# Design review: a nanobody against a Haladaptatus beta-helix protein

A loop phenylalanine, paired with a neighboring leucine, forms a hydrophobic patch in an otherwise largely polar site on the target, a right-handed parallel beta-helix repeat-containing protein from Haladaptatus.

Target sequence, possibly a single domain: MINASHVTVNGSGHTIKGRGVTDTTGVLVDNASGVSDVTIHSVRVVRWNRAIHVSNASSVTVRNVSAVRSTEGITVWNSSNVSIEHSRSARNLFGILVDNRSENVDYSTLHYYENQLNSTRGRGQVSS

Starting nanobody (VHH): QVQLVESGGGLVQAGGSLRLSCAASGSTSNIYVMGWYRQAPGKQREVVATSTSGGSTGYADSVKGRFTISRDNDKNTVDLQMNNLKPEDTADYYCRASRDYGGRGGYDYWGQGTQVTVSS

Predicted complex (target, then binder):
Amino acid sequence: MINASHVTVNGSGHTIKGRGVTDTTGVLVDNASGVSDVTIHSVRVVRWNRAIHVSNASSVTVRNVSAVRSTEGITVWNSSNVSIEHSRSARNLFGILVDNRSENVDYSTLHYYENQLNSTRGRGQVSS
Amino acid sequence: QVQLVESGGGLVQAGGSLRLSCAASGSTSNIYVMGWYRQAPGKQREVVATSTSGGSTGYADSVKGRFTISRDNDKNTVDLQMNNLKPEDTADYYCRASRDYGGRGGYDYWGQGTQVTVSS
């Protein structure tokens, strides 16, 4: 979990492998008070409910990552100025999901492979 | 261990609306994913809309803006509101529930299906 600002996480090409159980997240960027200026790079994230989840954040860069065999490959909730660069989302239910509250999210260089839904503009909480 | 029952299918004219409902019963405490898939004659089953208990929803491009999925985690139901229906939406619609997607022990449950026919 990354809950502090001004953080760079270098995965060094390693794999973070989960067991795919309910409510699990591989790489989480979140803080209820907000978090800013975070870079995550050079990591593979495999078999999670959420592989890479960015929430309540601003100025986040996700670079050279792979989100694989998860329910949600990459999710961006209530965040702004998020860049997903030279990355891959593969064999997930959701390739990338960006909620309606998020702004300025660039994922033009995200590569998709065998997801059920590649790119989706999702809602946050569904029960109303 | 989990049974899914769909309802709400039928015949409707193009431009019309239908609401599909799916109720899950049995051992439902660990269901994470609930959603709707469809299969037209001669085609592979495809995702229409899906949701997670954590609040994520997603739609196939062909139905965005016309279909709305809603989920009640307390009742273990998932509904699909289908508006502005087109003949291309004609298919058998299936409810799906799963404990997880990418893990080793994923349990997939499917309903029997409900037919939607959209006449031109």
């Amino acid at each position: 979990m990354i809950n502090a600002s001004h953080v760079t996480v270098n995965g060094s090409g390693h794999t973070i492998k989960g067991r795919g159980v309910t409510d699990t997240t591989g790489v989480l960027v979140d803080n209820a008070s907000g978090v800013s200026d975070v870079t995550i790079h050079s990591v593979r994230v495999v078999r999670w409910n959420r592989a890479i989840h960015v929430s309540n954040a601003s100025s986040v860069t996700v670079r050279n990552v792979s989100a694989v065999r998860s329910t949600e490959g990459i999710t961006v909730w209530n965040s702004s100025n998020v860049s997903i660069e030279h990355s891959r989302s593969a064999r997930n239910l959701f390739g990338i999901l960006v909620d309606n509250r998020s702004e300025n999210v660039d994922y033009s260089t995200l590569h998709y492979y065998e997801n059920q839904l590649n790119s989706t503009r999702g809602r946050g909480q569904v029960s109303s | 261990q989990v049974q899914l029952v769909e309802s709400g299918g039928g015949l409707v004219q193009a431009g019309g609306s239908l609401r599909l409902s799916c109720a899950a019963s049995g051992s439902t405490s660990n269901i994470y994913v609930m959603g709707w898939y469809r299969q037209a004659p001669g085609k592979q089953r495809e995702v229409v809309a899906t949701s997670t208990s954590g609040g994520s929803t997603g739609y196939a491009d062909s139905v965005k803006g016309r279909f709305t999925i809603s989920r009640d985690n307390d009742k273990n139901t998932v509904d699909l509101q289908m508006n502005n229906l087109k003949p291309e939406d004609t298919a058998d619609y299936y409810c799906r529930a799963s404990r997880d997607y990418g893990g080793r022990g994923g349990y997939d449950y499917w309903g029997q299906g409900t037919q939607v026919t959209v006449s031109s």

Structures and binding outcomes alike are predictions, with no measurements behind them. Numbering is sequential along each chain, not by an antibody scheme.

Initially, binder Val33 and Thr50 cover target Leu93, with Thr50 also reaching Phe94. Binder framework residues Tyr37 and Val47 meet target Gln116, as does Tyr101 in CDR3.

1. Applied to the starting design, V33M disfavors predicted binding. Val33 in CDR1 rests against target Leu93, and the methionine variant cannot be placed reliably. The longer, more flexible side chain may fit this spot poorly.

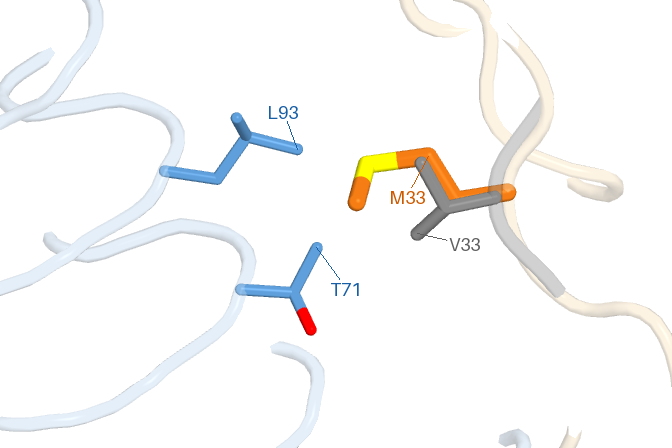
V33M beside target Thr71 and Leu93, with the old side chain gray, the new one orange and target residues blue. These views use one predicted model apiece and draw its polar contacts as dashes; some don't hold up in repeat predictions, and the text doesn't count them.

2. In the R99Q, Y101L, G102I variant, the modelled interaction is weakened. Binder Tyr101 lies across target Ser70, Thr71, Asn92 and Leu93 and hydrogen-bonds to Gln116, while its CDR3 neighbors Arg99 and Gly102 only graze the surface. No dependable pose emerges. Losing the tyrosine is a plausible cause, but is not isolated.

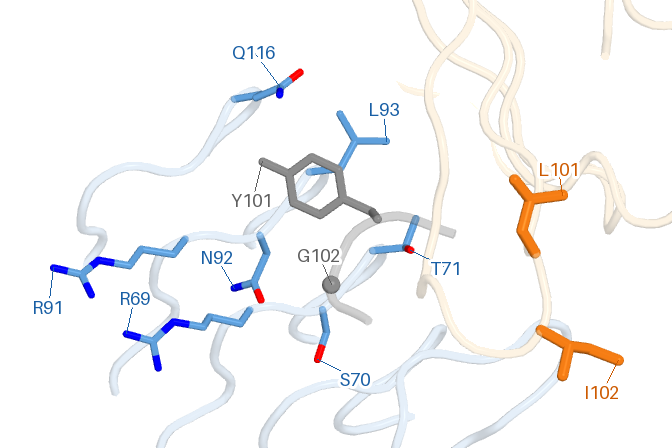
Y101L and G102I near target Ser70, Thr71, Leu93 and Gln116.

3. Y101H against the running best gives the predicted advantage to the running best. The variant's binding mode is uncertain. The smaller histidine may be unable to span the Thr71 and Leu93 loops of the target and still reach Gln116.

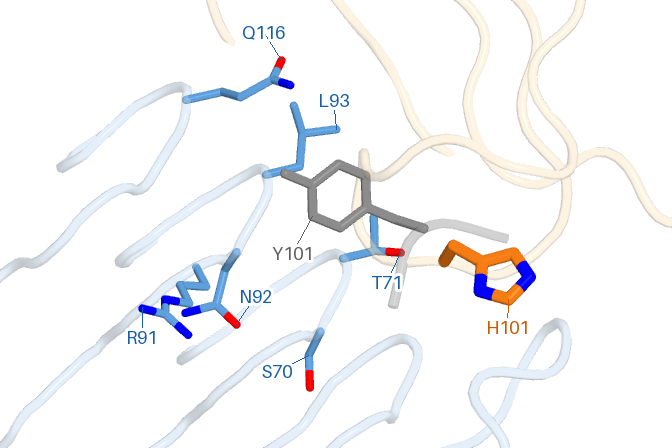
Y101H near target Thr71, Asn92, Leu93 and Gln116.

4. For the R104D variant, predicted affinity rises. In CDR3, Arg104 brushes target Arg19, whereas Asp104 brushes target Arg47. Neither contact is substantial, but removing a positive charge near these arginines probably eases repulsion. R104D is carried forward.

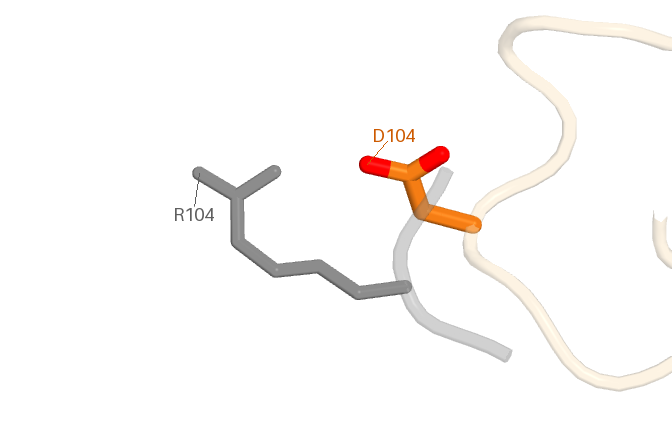
R104D, with no target residue close enough to be drawn.

5. Together, T57W and Y101A favor predicted binding, and both are kept. In CDR2, Trp57 leans on target Arg123, which threonine only skims. Ala101 gives up the tyrosine's hydrogen bonds to target Asn92 and Gln116, instead meeting Thr22 and Asn49 and bonding backbone to backbone with Gly20 and Thr71. Binder Gly102 gains a backbone bond to target Ser70, and binder Asp104 a salt bridge to target Arg69. Removing the ring seems to let CDR3 resettle, though the credit cannot be divided.

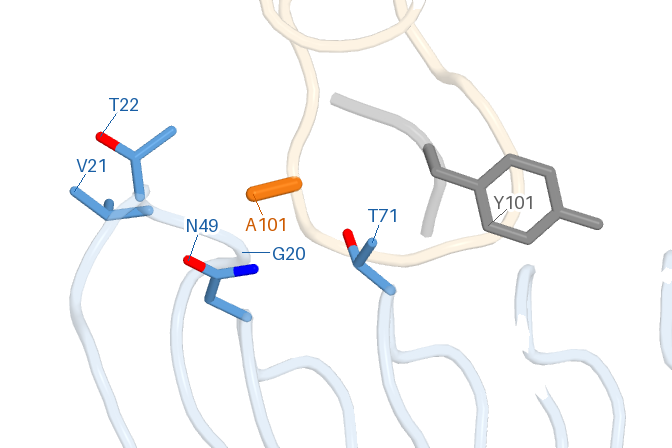
Y101A near target Gly20, Thr22, Asn49 and Thr71.

6. In the G58F, Y59F, R96E variant, the computed interaction is greatly weakened. Binder Gly58 sits at the edge of target Phe94, Leu117 and Thr120, while binder Tyr59 and Arg96 lightly touch target Leu117 and Leu93, respectively. A ring at position 58 may crowd the interface, but no credible pose is available to show it.

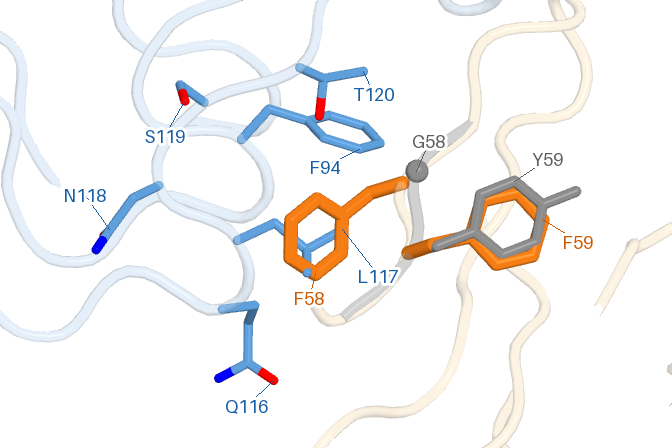
G58F and Y59F near target Phe94, Leu117 and Thr120.

7. W57M, G58K and D104F against the running best give a large predicted advantage to the running best. The variant has no settled placement. It removes the tryptophan contacting target Arg123 and the charge paired with target Arg69, and again enlarges binder position 58. Any of these could contribute.

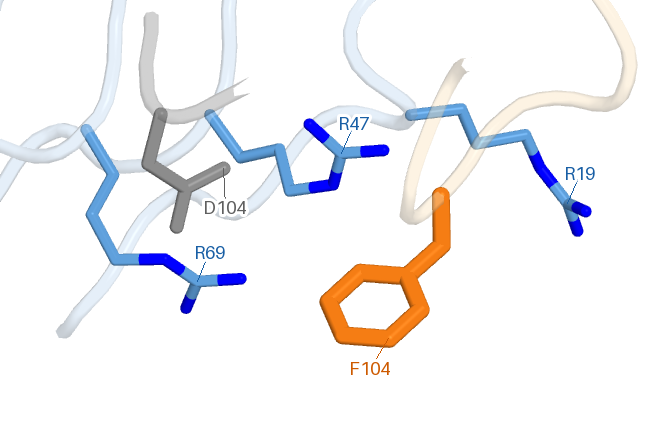
D104F near target Arg19, Arg47 and Arg69.

8. For the G55H variant, expected affinity stays about level. His55 in CDR2 lies against target Gln125, which glycine scarcely reaches. This added contact near the end of the target chain brings no evident benefit, so Gly55 stays.

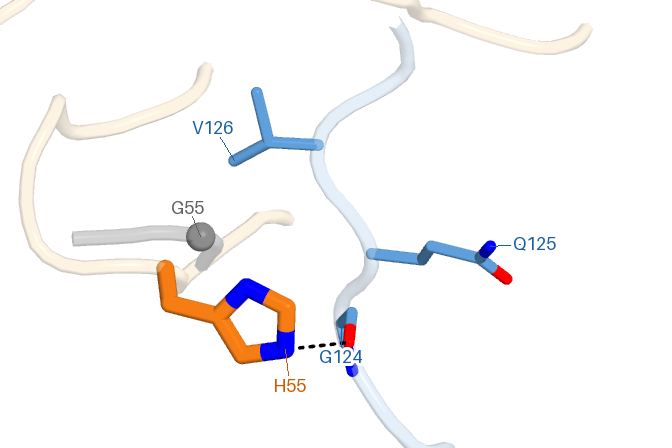
G55H beside target Gly124, Gln125 and Val126.

9. The combination of Y32V, Y59R and G102L is predicted to be roughly binding-neutral. In CDR1, Val32 retains target Thr22 but loses the tyrosine's contact with Thr71 and hydrogen bond to Asn49. Binder Leu102 trades a backbone bond to target Ser70 for packing against Arg69, and binder Arg59 remains peripheral. Gains and losses may cancel, and nothing is kept.

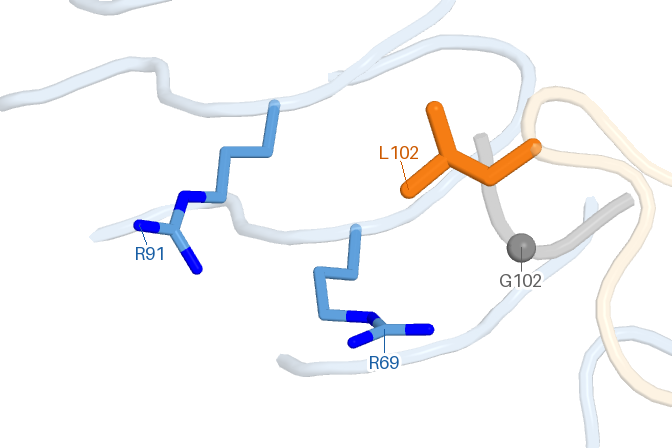
G102L beside target Arg69 and Arg91.

10. In the D104S variant, the modelled interaction is preserved. The salt bridge to target Arg69 disappears, and binder Gly102 switches its hydrogen bond from target Ser70 to Arg47. The bridge thus looks dispensable, suggesting that R104D helps mainly by removing arginine. Asp104 stays.

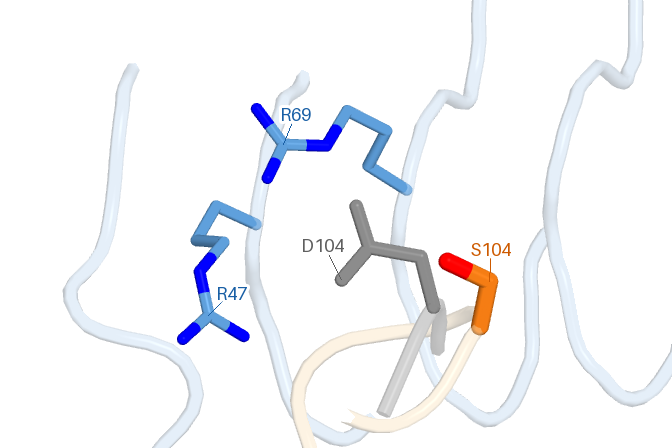
D104S near target Arg47 and Arg69.

11. G55L, A101P and G103N against the running best produce a predicted tie. Binder Leu55 meets target Gln125. Binder Asn103 settles against target Ser70, Asn92 and Leu93 and hydrogen-bonds to the Arg91 backbone. Binder Pro101, lacking an amide hydrogen, loses the bond to target Gly20, and binder Gly102 loses its bond to target Ser70. These losses may offset the new contacts, and the running best stands.

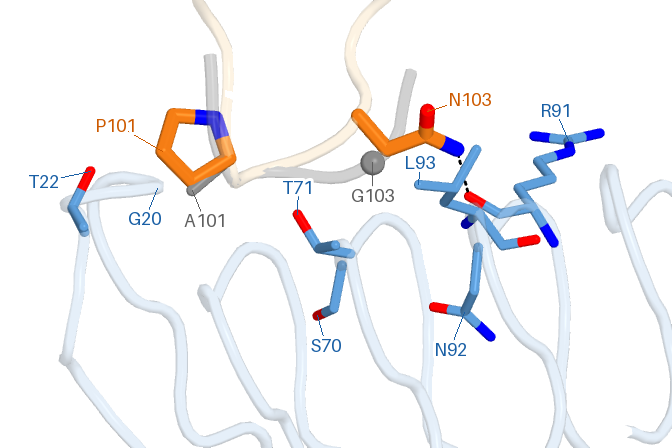
A101P and G103N near target Gly20, Ser70, Thr71 and Asn92.

12. For the G58L, G102Q variant, predicted affinity falls sharply, and no trustworthy pose remains. Binder Gly58 borders target Phe94, while binder Gly102 bonds to the backbone of target Ser70. Since position 102 accepts leucine in variant 9, crowding at position 58 is the likelier cause.

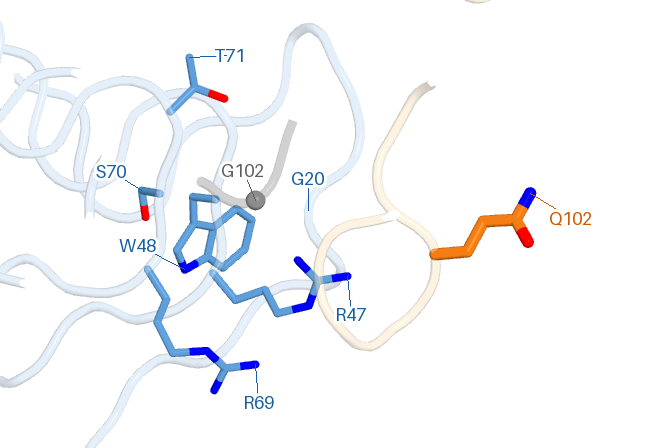
G102Q near target Gly20, Arg47, Arg69 and Ser70.

13. Applied to the running best, S56L favors predicted binding and is carried forward. Ser56 in CDR2 hydrogen-bonds to target Glu72 and touches Phe94. Leucine forfeits the bond and packs against both, while CDR3 contacts also shift. Covering more of the aromatic patch is apparently worth more than the polar bond.

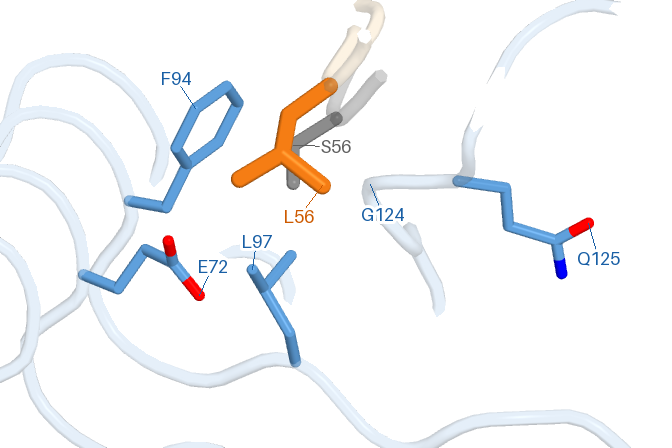
S56L beside target Glu72, Phe94 and Leu97.

14. In the G55Y, R96T variant, the computed interaction is weakened. Binder Tyr55 only skims target Arg123 and Gly124, and binder Thr96 loses the arginine's faint contact with target Leu93 and Gln116. Binder Asp104 leaves target Arg47 for a backbone hydrogen bond to Gln116. CDR3 may be shifting, but the contacts do not clearly explain the loss.

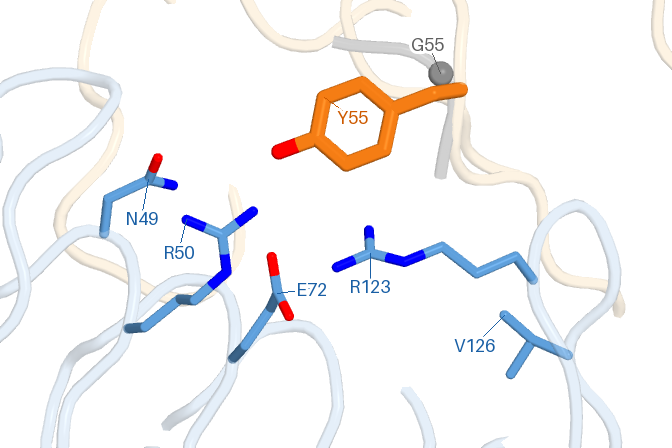
G55Y near target Glu72, Arg123 and Val126.

15. V33I against the running best is a predicted tie. Isoleucine meets target Leu93 just as valine does. Read alongside V33M, this suggests that the position suits a beta-branched hydrophobic residue. Val33 stays.

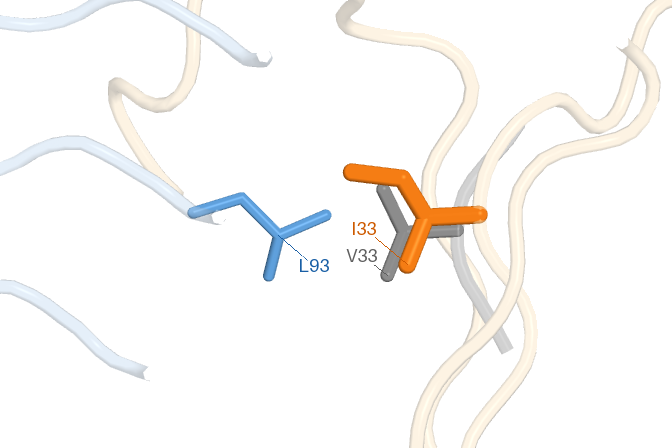
V33I beside target Leu93.

16. For the W57T, G58A variant, expected affinity falls steeply. In the running best, binder Trp57 now rests on target Gln125 and Val126, whereas threonine makes no lasting contact. Binder Ala58 presses on target Phe94, where even a methyl group may be unwelcome, although its effect is not isolated.

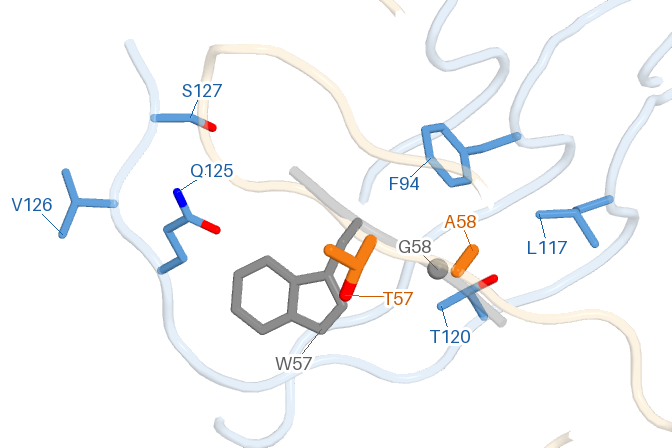
W57T and G58A near target Phe94, Leu117, Gln125 and Val126.

17. Together, W57T and A101T disfavor predicted binding. Binder Thr101 hydrogen-bonds to the backbone of target Gly20 and Val21, but the tryptophan's packing is again lost, as is a backbone bond from binder Gly102 to target Gly20. The shared W57T may explain part of both declines, with the steeper one in variant 16 pointing to G58A.

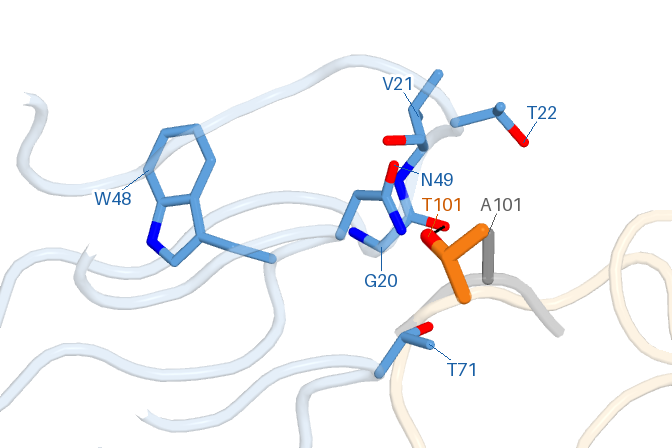
A101T near target Gly20, Val21, Asn49 and Thr71.

18. In the G54S, G103Q, G105R variant, the modelled interaction is strengthened, and all three are kept. Gln103 in CDR3 spreads over target Arg69, Ser70, Asn92 and Leu93, where glycine offers little, and binder Ala101 regains its backbone pairing with target Thr71. Binder Ser54 and Arg105 make no consistent target contact, so glutamine is the likeliest contributor, though untested alone.

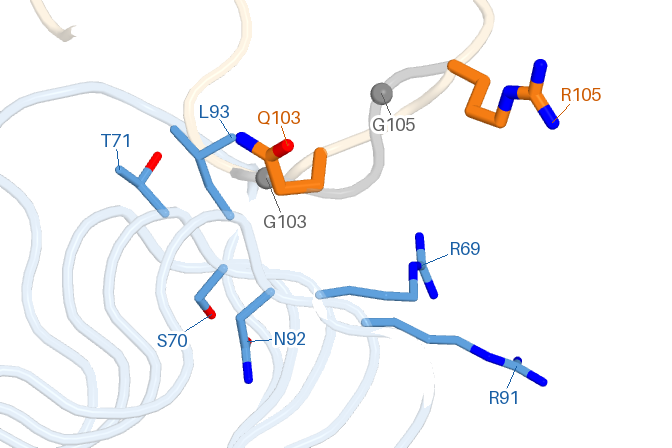
G103Q and G105R, with target Arg69, Ser70, Asn92 and Leu93.

Variant 18 is the best overall and is predicted to bind far better than the start. It carries G54S, S56L, T57W, Y101A, G103Q, R104D and G105R.

Final sequence: QVQLVESGGGLVQAGGSLRLSCAASGSTSNIYVMGWYRQAPGKQREVVATSTSSGLWGYADSVKGRFTISRDNDKNTVDLQMNNLKPEDTADYYCRASRDAGQDRGYDYWGQGTQVTVSS

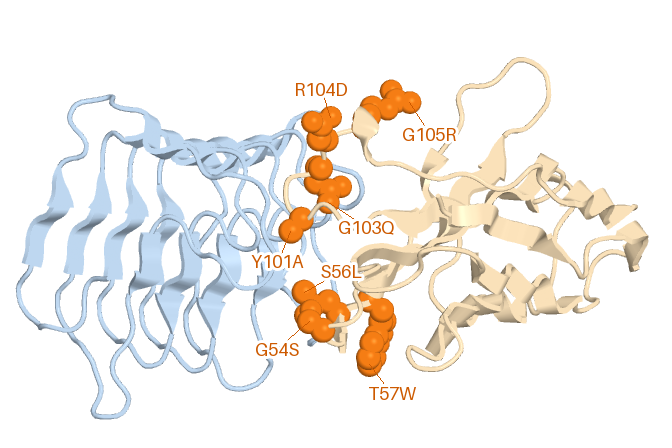
The final complex, with the target pale blue, the binder pale orange and side chains that differ from the start as orange spheres.

The predictions favor covering target Leu93 and Phe94 with valine or isoleucine at binder position 33, threonine at 50 and leucine at 56. Binder Tyr37 and Val47 hold target Gln116, though neither is varied. In CDR3, they favor a small residue at 101, whose backbone can pair with target Gly20 and Thr71, and a long polar side chain at 103 reaching target Asn92 and Leu93. Binder Asp100 pairs with target Arg47, and binder position 104 does better with aspartate or serine than with arginine. Tryptophan at binder position 57 appears worth keeping, although it is not among the final pose's main contacts. The predictions argue against methionine at 33 and, above all, against replacing binder Gly58: every variant that does so fares far worse, albeit always alongside other substitutions.